# Tuning a nanobody against an actinomycete isochorismatase

Target, listed as an isochorismatase from Actinomycetes and possibly just one domain of it: MNSHEVIRTEVAQVLSLRPEEIGDDHNLADLGMTSMELMGLVNRWRKRGLRVSFDTLVEKPTLAAWVDHLEAVS

Starting nanobody (VHH): QVQLVESGGGLVQAGGSLRLSCAASGSISSNSIMGWYRQAPGKQRELVAAISTEGDTLYADSVKGRFTISRDNAKNTVYLQMNSLKPGDTAVYYCNLFDLRRPGTESYWGQGTQVTVSS

Folding the sequences together gives this model.
């Protein structure tokens, strides 16, 4: 099960930010997410069995869009 | 602006091999991901493989062990070595580049190259 707060926490950990520092519509690349960190999150979620669409995530790299996608494929 | 030029597609017998190349030109940051997607008629485009500037890779389960992605950062070129090809690999293959620069993310796509695997 993936929830908004679980995903926010995972993204925050990768970025070395507090979860409250990440707005739902903030571009995660603007917050400093690297290609290595993005690839790492995708690999982690796929290992949990989520059918993550990589191109969907990179085309709209916001927490809200990622939560919507991950919930739709869980 | 980034331009992507694909090459290496074609017709091949099942069990054969092809190597795709995609050269990127233009302003590309060190925070980019290059990769290959494919689309068969009547199907959704799917990721085949992606590679970061640091060499981290991601593969679709259907190609793992048969396809290898590699990247030459000095040439801004990505390669896809496709071995043990199956008729189910038949598709148009598209090179893609996502540039995770600030502000925002930029995405670029090639025109596609046809790969046809006959039985």
């Amino acid at each position: 099960m993936n929830s908004h707060e679980v995903i926010r926490t995972e993204v925050a950990q990768v970025l070395s930010l507090r979860p409250e520092e990440i707005g739902d519509d903030h571009n995660l690349a603007d917050l400093g997410m690297t290609s290595m960190e993005l690839m790492g999150l995708v690999n982690r979620w796929r290992k949990r069995g989520l059918r993550v669409s990589f191109d969907t995530l990179v085309e709209k790299p916001t927490l809200a869009a990622w939560v919507d996608h991950l919930e739709a494929v869980s | 602006q980034v331009q992507l030029v694909e090459s290496g597609g074609g017709l091949v017998q099942a069990g054969g091999s092809l190597r795709l190349s995609c050269a990127a030109s233009g302003s590309i940051s060190s925070n980019s991901i290059m990769g290959w997607y494919r689309q068969a008629p009547g199907k959704q485009r799917e990721l085949v493989a992606a590679i970061s500037t640091e060499g981290d890779t991601l593969y679709a389960d259907s190609v793992k062990g048969r396809f290898t992605i590699s990247r030459d950062n000095a040439k801004n070129t990505v390669y896809l070595q496709m071995n043990s090809l199956k008729p189910g690999d038949t598709a148009v293959y598209y090179c893609n580049l996502f540039d995770l620069r600030r502000p925002g993310t930029e995405s670029y796509w090639g025109q596609g190259t046809q790969v046809t695997v006959s039985s």

The site is mostly helical. It takes in target residues S35 to R46, where methionines and other hydrophobic side chains sit among polar ones, and F54 to E59, where F54 and V58 lie beside the acidic D55 and E59. The region around target D30, M33 and T34 completes it. Numbering runs sequentially along each chain and follows no antibody scheme.

All structures and binding effects here come from computation, not measurement. Each mutant is built on and compared with the template, meaning the best design up to that point. Replacements are always in the binder.

## The CDR loops around target S35 and D30

The binder with E54->L is predicted to be a far weaker hit than the template. In CDR2, E54 hydrogen-bonds to target S35 and rests against M36. Leucine could suit a methionine neighbor, but its side chain cannot hydrogen-bond, and the mutant has no reliable docked position. Losing the polar group is a plausible cause.

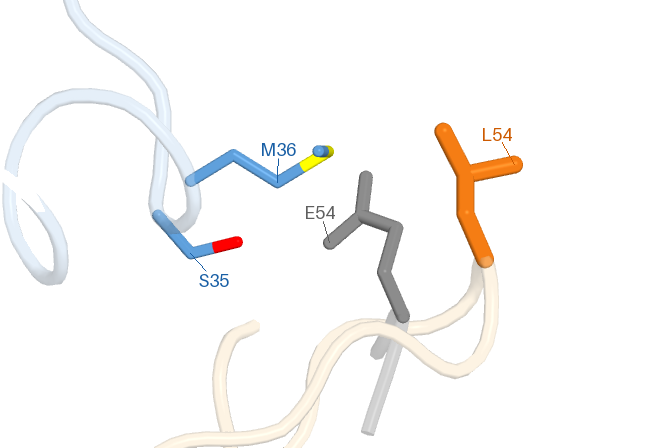
E54->L beside target S35 and M36, with the old side chain gray, the new one orange and target residues blue. Here and below, any dashes link polar atoms that lie close in one sampled model; some don't hold up in repeat predictions, and the text doesn't count them.

With R102->N + G104->Q in CDR3, the binder is predicted to underperform the template. R102 only grazes target A29 to G32, while the G104 backbone hydrogen-bonds to target D30. The mutant removes both a positive charge near that aspartate and a flexible glycine. Its placement is uncertain, and neither replacement can be blamed individually.

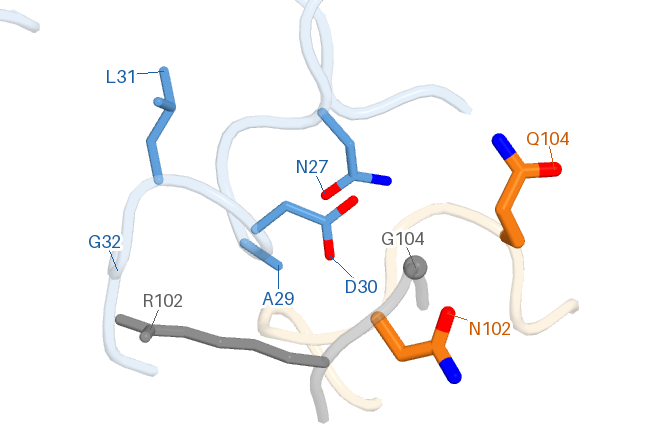
R102->N + G104->Q, laid onto the template's pose, near target N27 and A29 to G32.

The E54->W + Y59->Q variant may well bind far less tightly than the template, going by the prediction. These CDR2 replacements put a bulky ring where glutamate bonds to target S35 and remove a tyrosine that brushes target R46. No dependable complex emerges. The result resembles that of leucine at 54, though the second replacement may contribute.

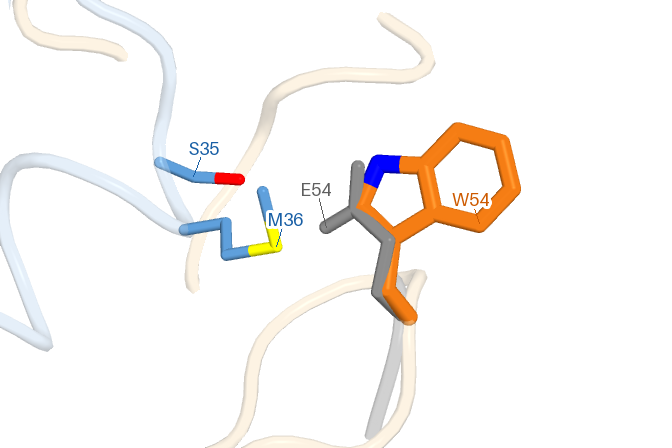
E54->W, laid onto the template's pose, next to target S35 and M36.

E54->A trims the same side chain to a methyl group, and predicted affinity falls steeply. The model again cannot place the binder with confidence. Alanine is too small to crowd anything, so the likelier common problem is the loss of glutamate's polar end, which bonds to target S35 in this template.

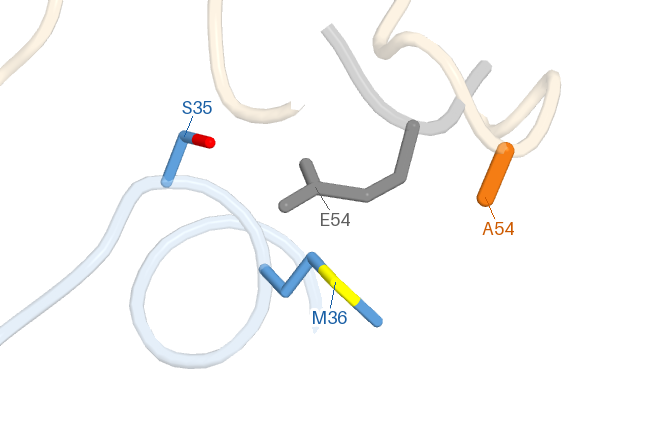
E54->A with target S35 and M36.

With S52->K, the modelled complex weakens greatly. The small CDR2 serine sits directly against target S35, and the lysine mutant has no trustworthy binding mode. A long, charged side chain probably does not fit so close to the target helix.

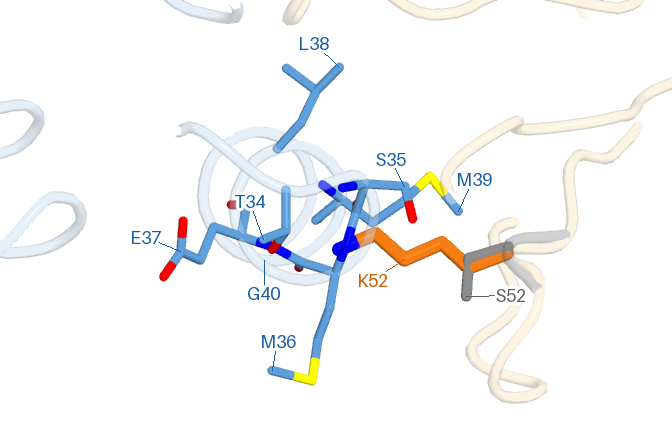
S52->K, laid onto the template's pose, against target T34 to G40.

## The hydrophobic face around target M39 and F54

The binder with I33->V is a comparable predicted hit to the template. In CDR1, isoleucine touches target S35, M39 and F54, and the shorter valine keeps M39 and F54. Elsewhere, binder N31 gains packing against target S35 and binder D56 against M39, while binder L58 loses its packing on target R46. Either branched hydrophobic residue seems adequate, and I33 stays.

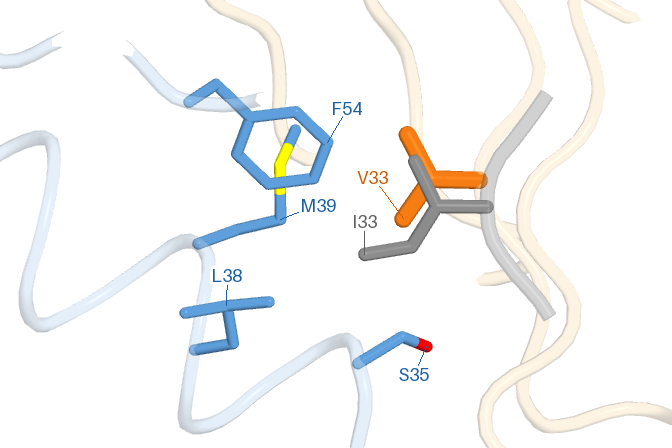
I33->V among target S35, L38, M39 and F54.

With F98->Y, the binder is predicted to outperform the template. This CDR3 ring lies on target F54 and V58. Tyrosine keeps that packing, extends it to target E59, and hydrogen-bonds to D55 and E59, while framework L47 also comes against target F54. A ring tipped with a hydroxyl appears well matched to a hydrophobic patch with an acidic rim. Y98 joins the template.

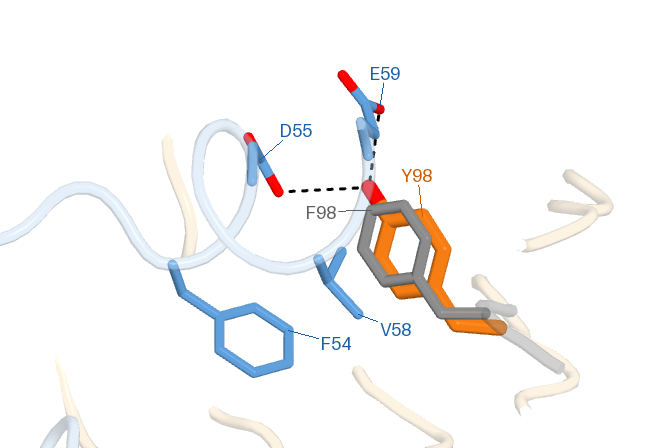
F98->Y facing target F54, D55, V58 and E59.

## Backbone contacts at target D30 to S35

Taken alone, P103->G may well make the binder hold on far more tightly than the template, according to the model. The CDR3 proline hardly reaches target D30, whereas glycine makes a backbone hydrogen bond to it. Proline has no amide hydrogen and restricts the loop, so removing it may help through both bonding and shape. G103 is carried forward.

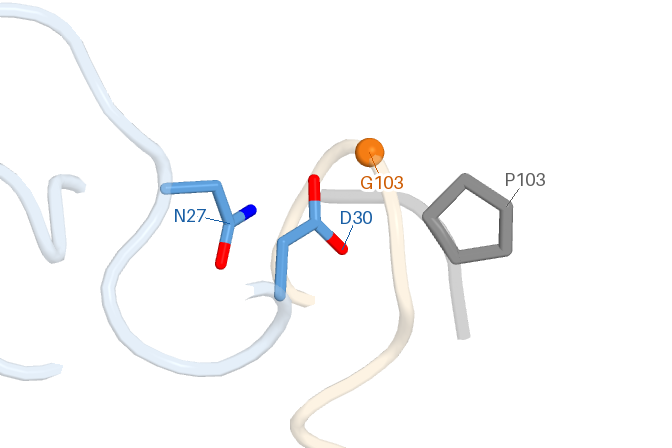
P103->G near target N27 and D30.

N31->A modifies CDR1, and predicted affinity drops sharply. Asparagine hydrogen-bonds to the backbone of target M33 and S35 and to the S35 side chain, and it lies against T34. Alanine retains only a faint touch on S35. The bond from binder G103 to target D30 also disappears, suggesting that the N31 amide helps position the binder beyond its own loop.

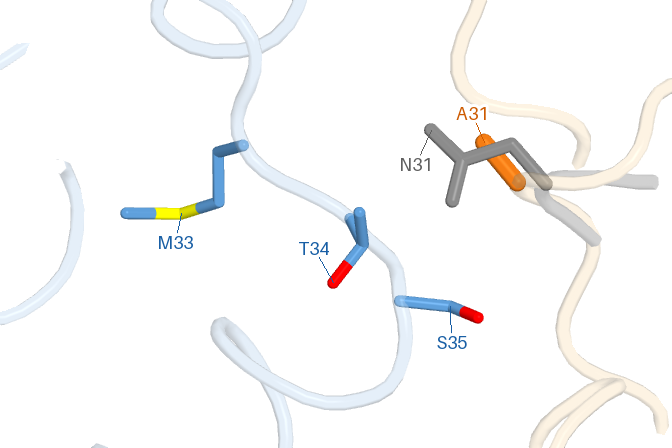
N31->A at target M33, T34 and S35.

## Side chains along target V42 to P61

With L58->Q, the computed complex becomes much weaker. In this template, the CDR2 leucine sits against target V42, R46 and F54. Glutamine touches target M39 and V42 and hydrogen-bonds to N43 and R46, but no longer meets F54. The new bonds apparently do not repay the lost hydrophobic packing, perhaps because water can satisfy those polar groups just as well.

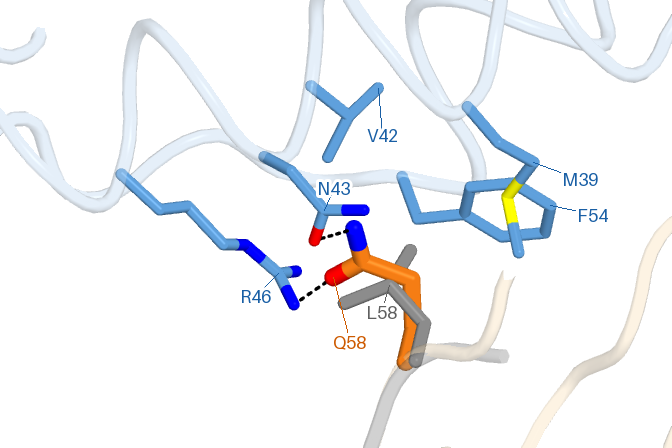
L58->Q among target M39, V42, N43, R46 and F54.

The binder with T105->S is a far weaker hit than the template in the prediction. In CDR3, T105 hydrogen-bonds to the backbone of target V58 and also packs against that residue. Serine keeps the bond and loses the packing. That points to threonine's methyl group, which may also steady the loop, though the effect is large for so small a contact change.

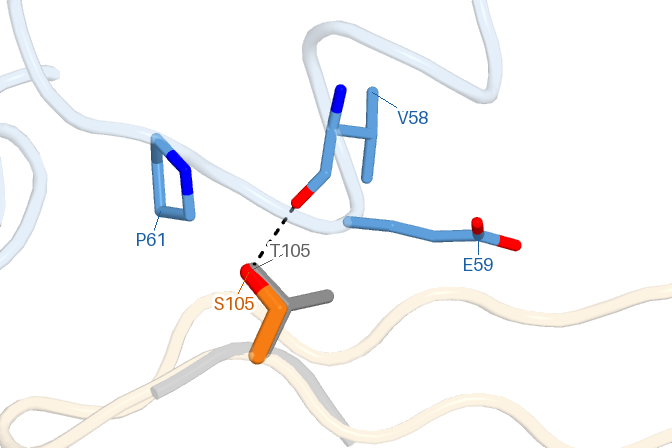
T105->S beside target V58, E59 and P61.

With L58->T + G103->M, the binder is predicted to underperform the template by a wide margin. Like glutamine, T58 touches target M39 and bonds to N43 and R46 while giving up F54; it also loses V42. M103 exchanges the backbone bond to target D30 for packing on target L28, A29, V58 and P61.

Other contacts shift too: binder I33 and L100 reach target L38 and binder S52 reaches M39, while binder Y98 loses target E59 and binder D56 loses M36. The result is consistent with a preference for leucine at 58, but the replacements cannot be separated.

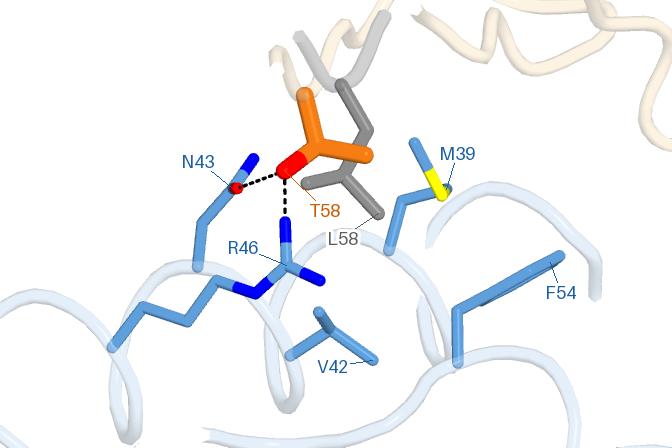
L58->T with target M39, V42, N43, R46 and F54.

By itself, Y98->L is expected to bind far less tightly than the template. Leucine still covers target F54 and V58 but neither touches nor bonds to E59. Binder N31 loses its bond to the target M33 backbone and binder A50 leaves target F54, although binder L100 gains target L38. Together with the phenylalanine comparison, this suggests that hydrophobic bulk does only part of the job at 98.

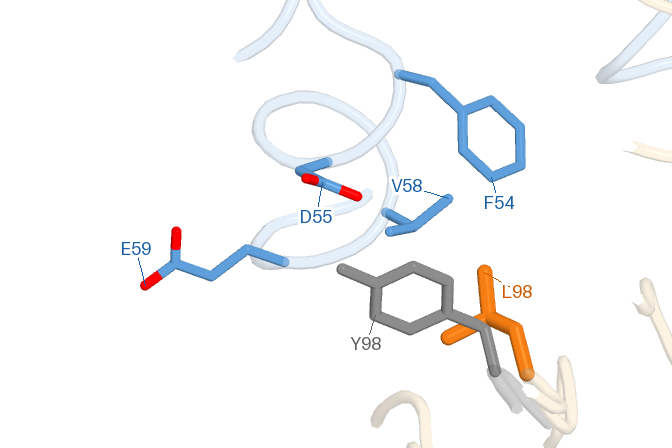
Y98->L opposite target F54, D55, V58 and E59.

## CDR1 and CDR2 along target S35 to N43

S32->P alters CDR1, and the computed affinity falls. Serine only skims target S35, proline makes no lasting target contact, and binder L100 picks up target A29. These differences explain little. Proline may instead disturb the backbone between binder N31 and I33.

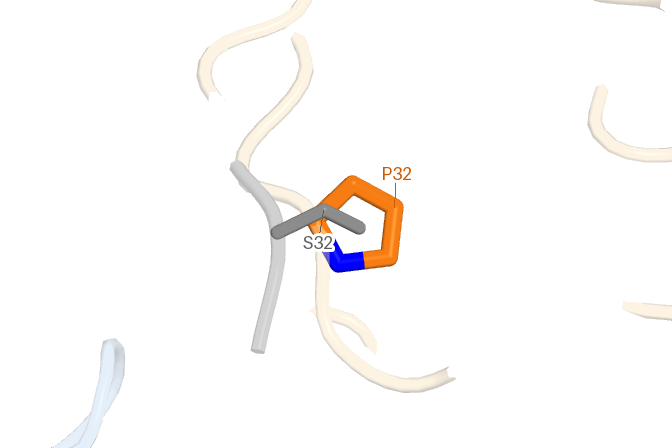
S32->P, with no target residue close enough to be drawn.

With D56->T, the predicted complex strengthens. Both side chains rest on target M36 from CDR2, so the contacts do not account for the gain. One possibility is that a neutral residue costs less than a carboxylate to shield from water beside methionine. T56 enters the template.

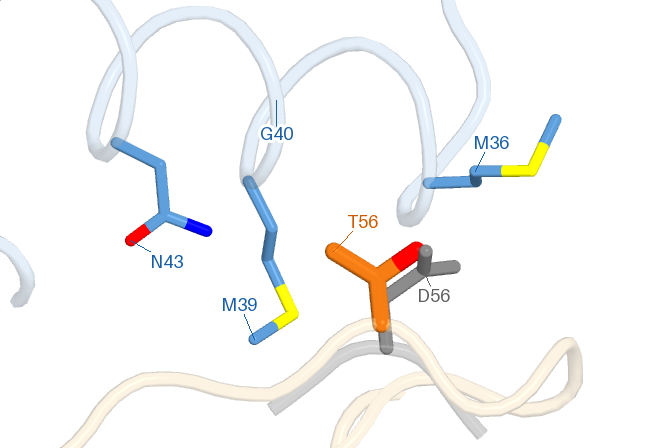
D56->T near target M36, M39, G40 and N43.

The binder with S52->P + G103->N is a stronger predicted hit than the template. P52 keeps serine's contact with target S35 and adds M39, so a compact ring seems to fit where lysine does not. Binder T56 gains a hydrogen bond to target N43, and binder L58 gains packing on M39.

N103, meanwhile, gives up the backbone bond to target D30 and only brushes N27. That bond is evidently dispensable here, so glycine's earlier benefit may partly reflect simply removing proline from 103. Neither replacement can take the credit alone, and both are carried forward.

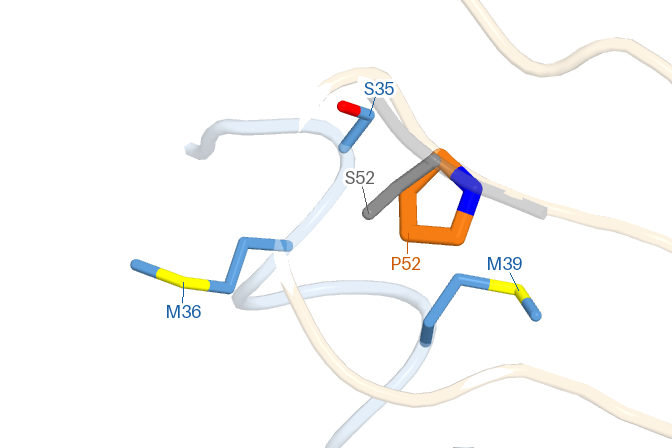
S52->P against target S35, M36 and M39.

With T56->I, the binder is predicted to perform like the template. Isoleucine packs against target N43 where threonine hydrogen-bonds to it. The binder T57 backbone also loses its bond to N43, and binder L58 loses its packing on target R46. The tie suggests that an uncharged, branched side chain matters more at 56 than the hydroxyl. T56 remains.

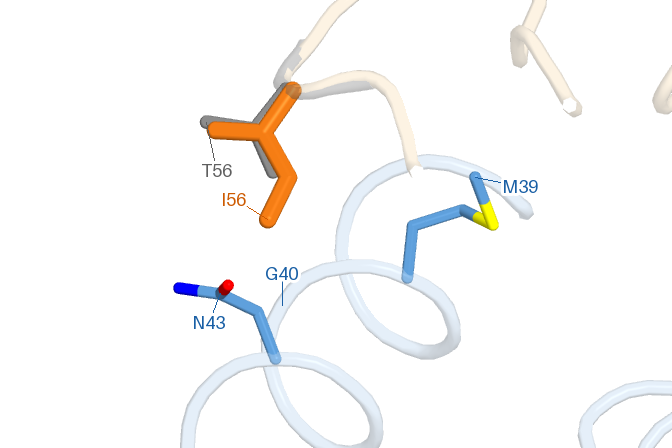
T56->I beside target M39, G40 and N43.

Taken alone, the E54->Q variant may well bind as tightly as the template, as computed. In this background, glutamate and glutamine each make only glancing contact with target M36, and neither bonds to S35. The charge therefore looks unnecessary. Glutamine may preserve a useful polar character, or the position may matter less than it did in the starting design. E54 is kept.

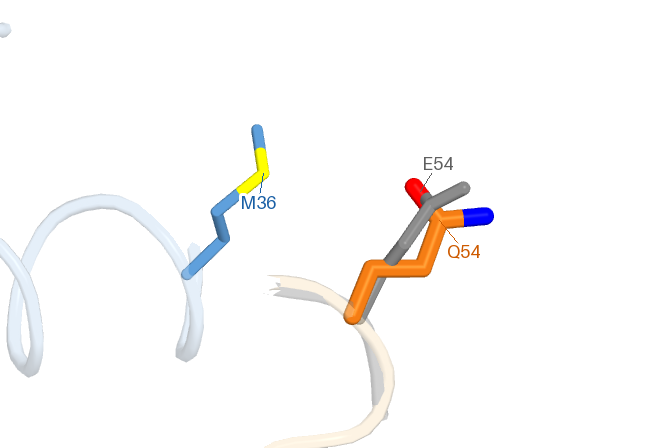
E54->Q next to target M36.

## The assembled interface

The best design overall carries S52->P + D56->T + F98->Y + P103->N. It is predicted to bind far better than the starting nanobody, and its interface is modelled with confidence.

Its sequence: QVQLVESGGGLVQAGGSLRLSCAASGSISSNSIMGWYRQAPGKQRELVAAIPTEGTTLYADSVKGRFTISRDNAKNTVYLQMNSLKPGDTAVYYCNLYDLRRNGTESYWGQGTQVTVSS

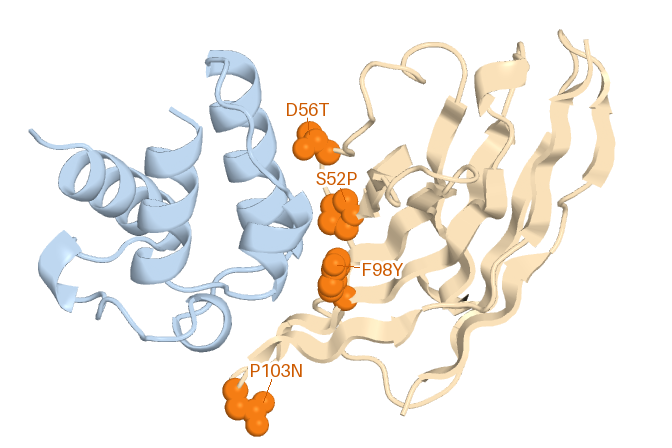
The whole final complex, with the target pale blue, the binder pale orange and side chains that differ from the start as orange spheres.

## What this target wants from a binder

The predictions favor hydrophobic cover over target M39, V42 and F54. That means leucine at binder 58 and isoleucine or valine at 33, with binder L47 and A50 also meeting F54. At the acidic edge they favor tyrosine at binder 98, which packs on target F54 and V58 while bonding to D55 and E59. Threonine at binder 105 adds both packing and a hydrogen bond at target V58.

On the other side, they favor asparagine at binder 31 to grip the backbone of target M33 and S35. CDR2 does best with a compact residue at 52, glutamate or glutamine at 54, and an uncharged, branched residue at 56. Binder R102 forms a salt bridge with target D30 in the final model, though it is never varied alone.

The predictions argue against lysine at binder 52, nonpolar residues at 54 (at least in the starting background), proline at 32 or 103, and trimming N31, Y98 or T105. They also disfavor trading the hydrophobic packing of binder L58 for hydrogen bonds. The polar contacts they favor most clearly are those that come with the packing left intact.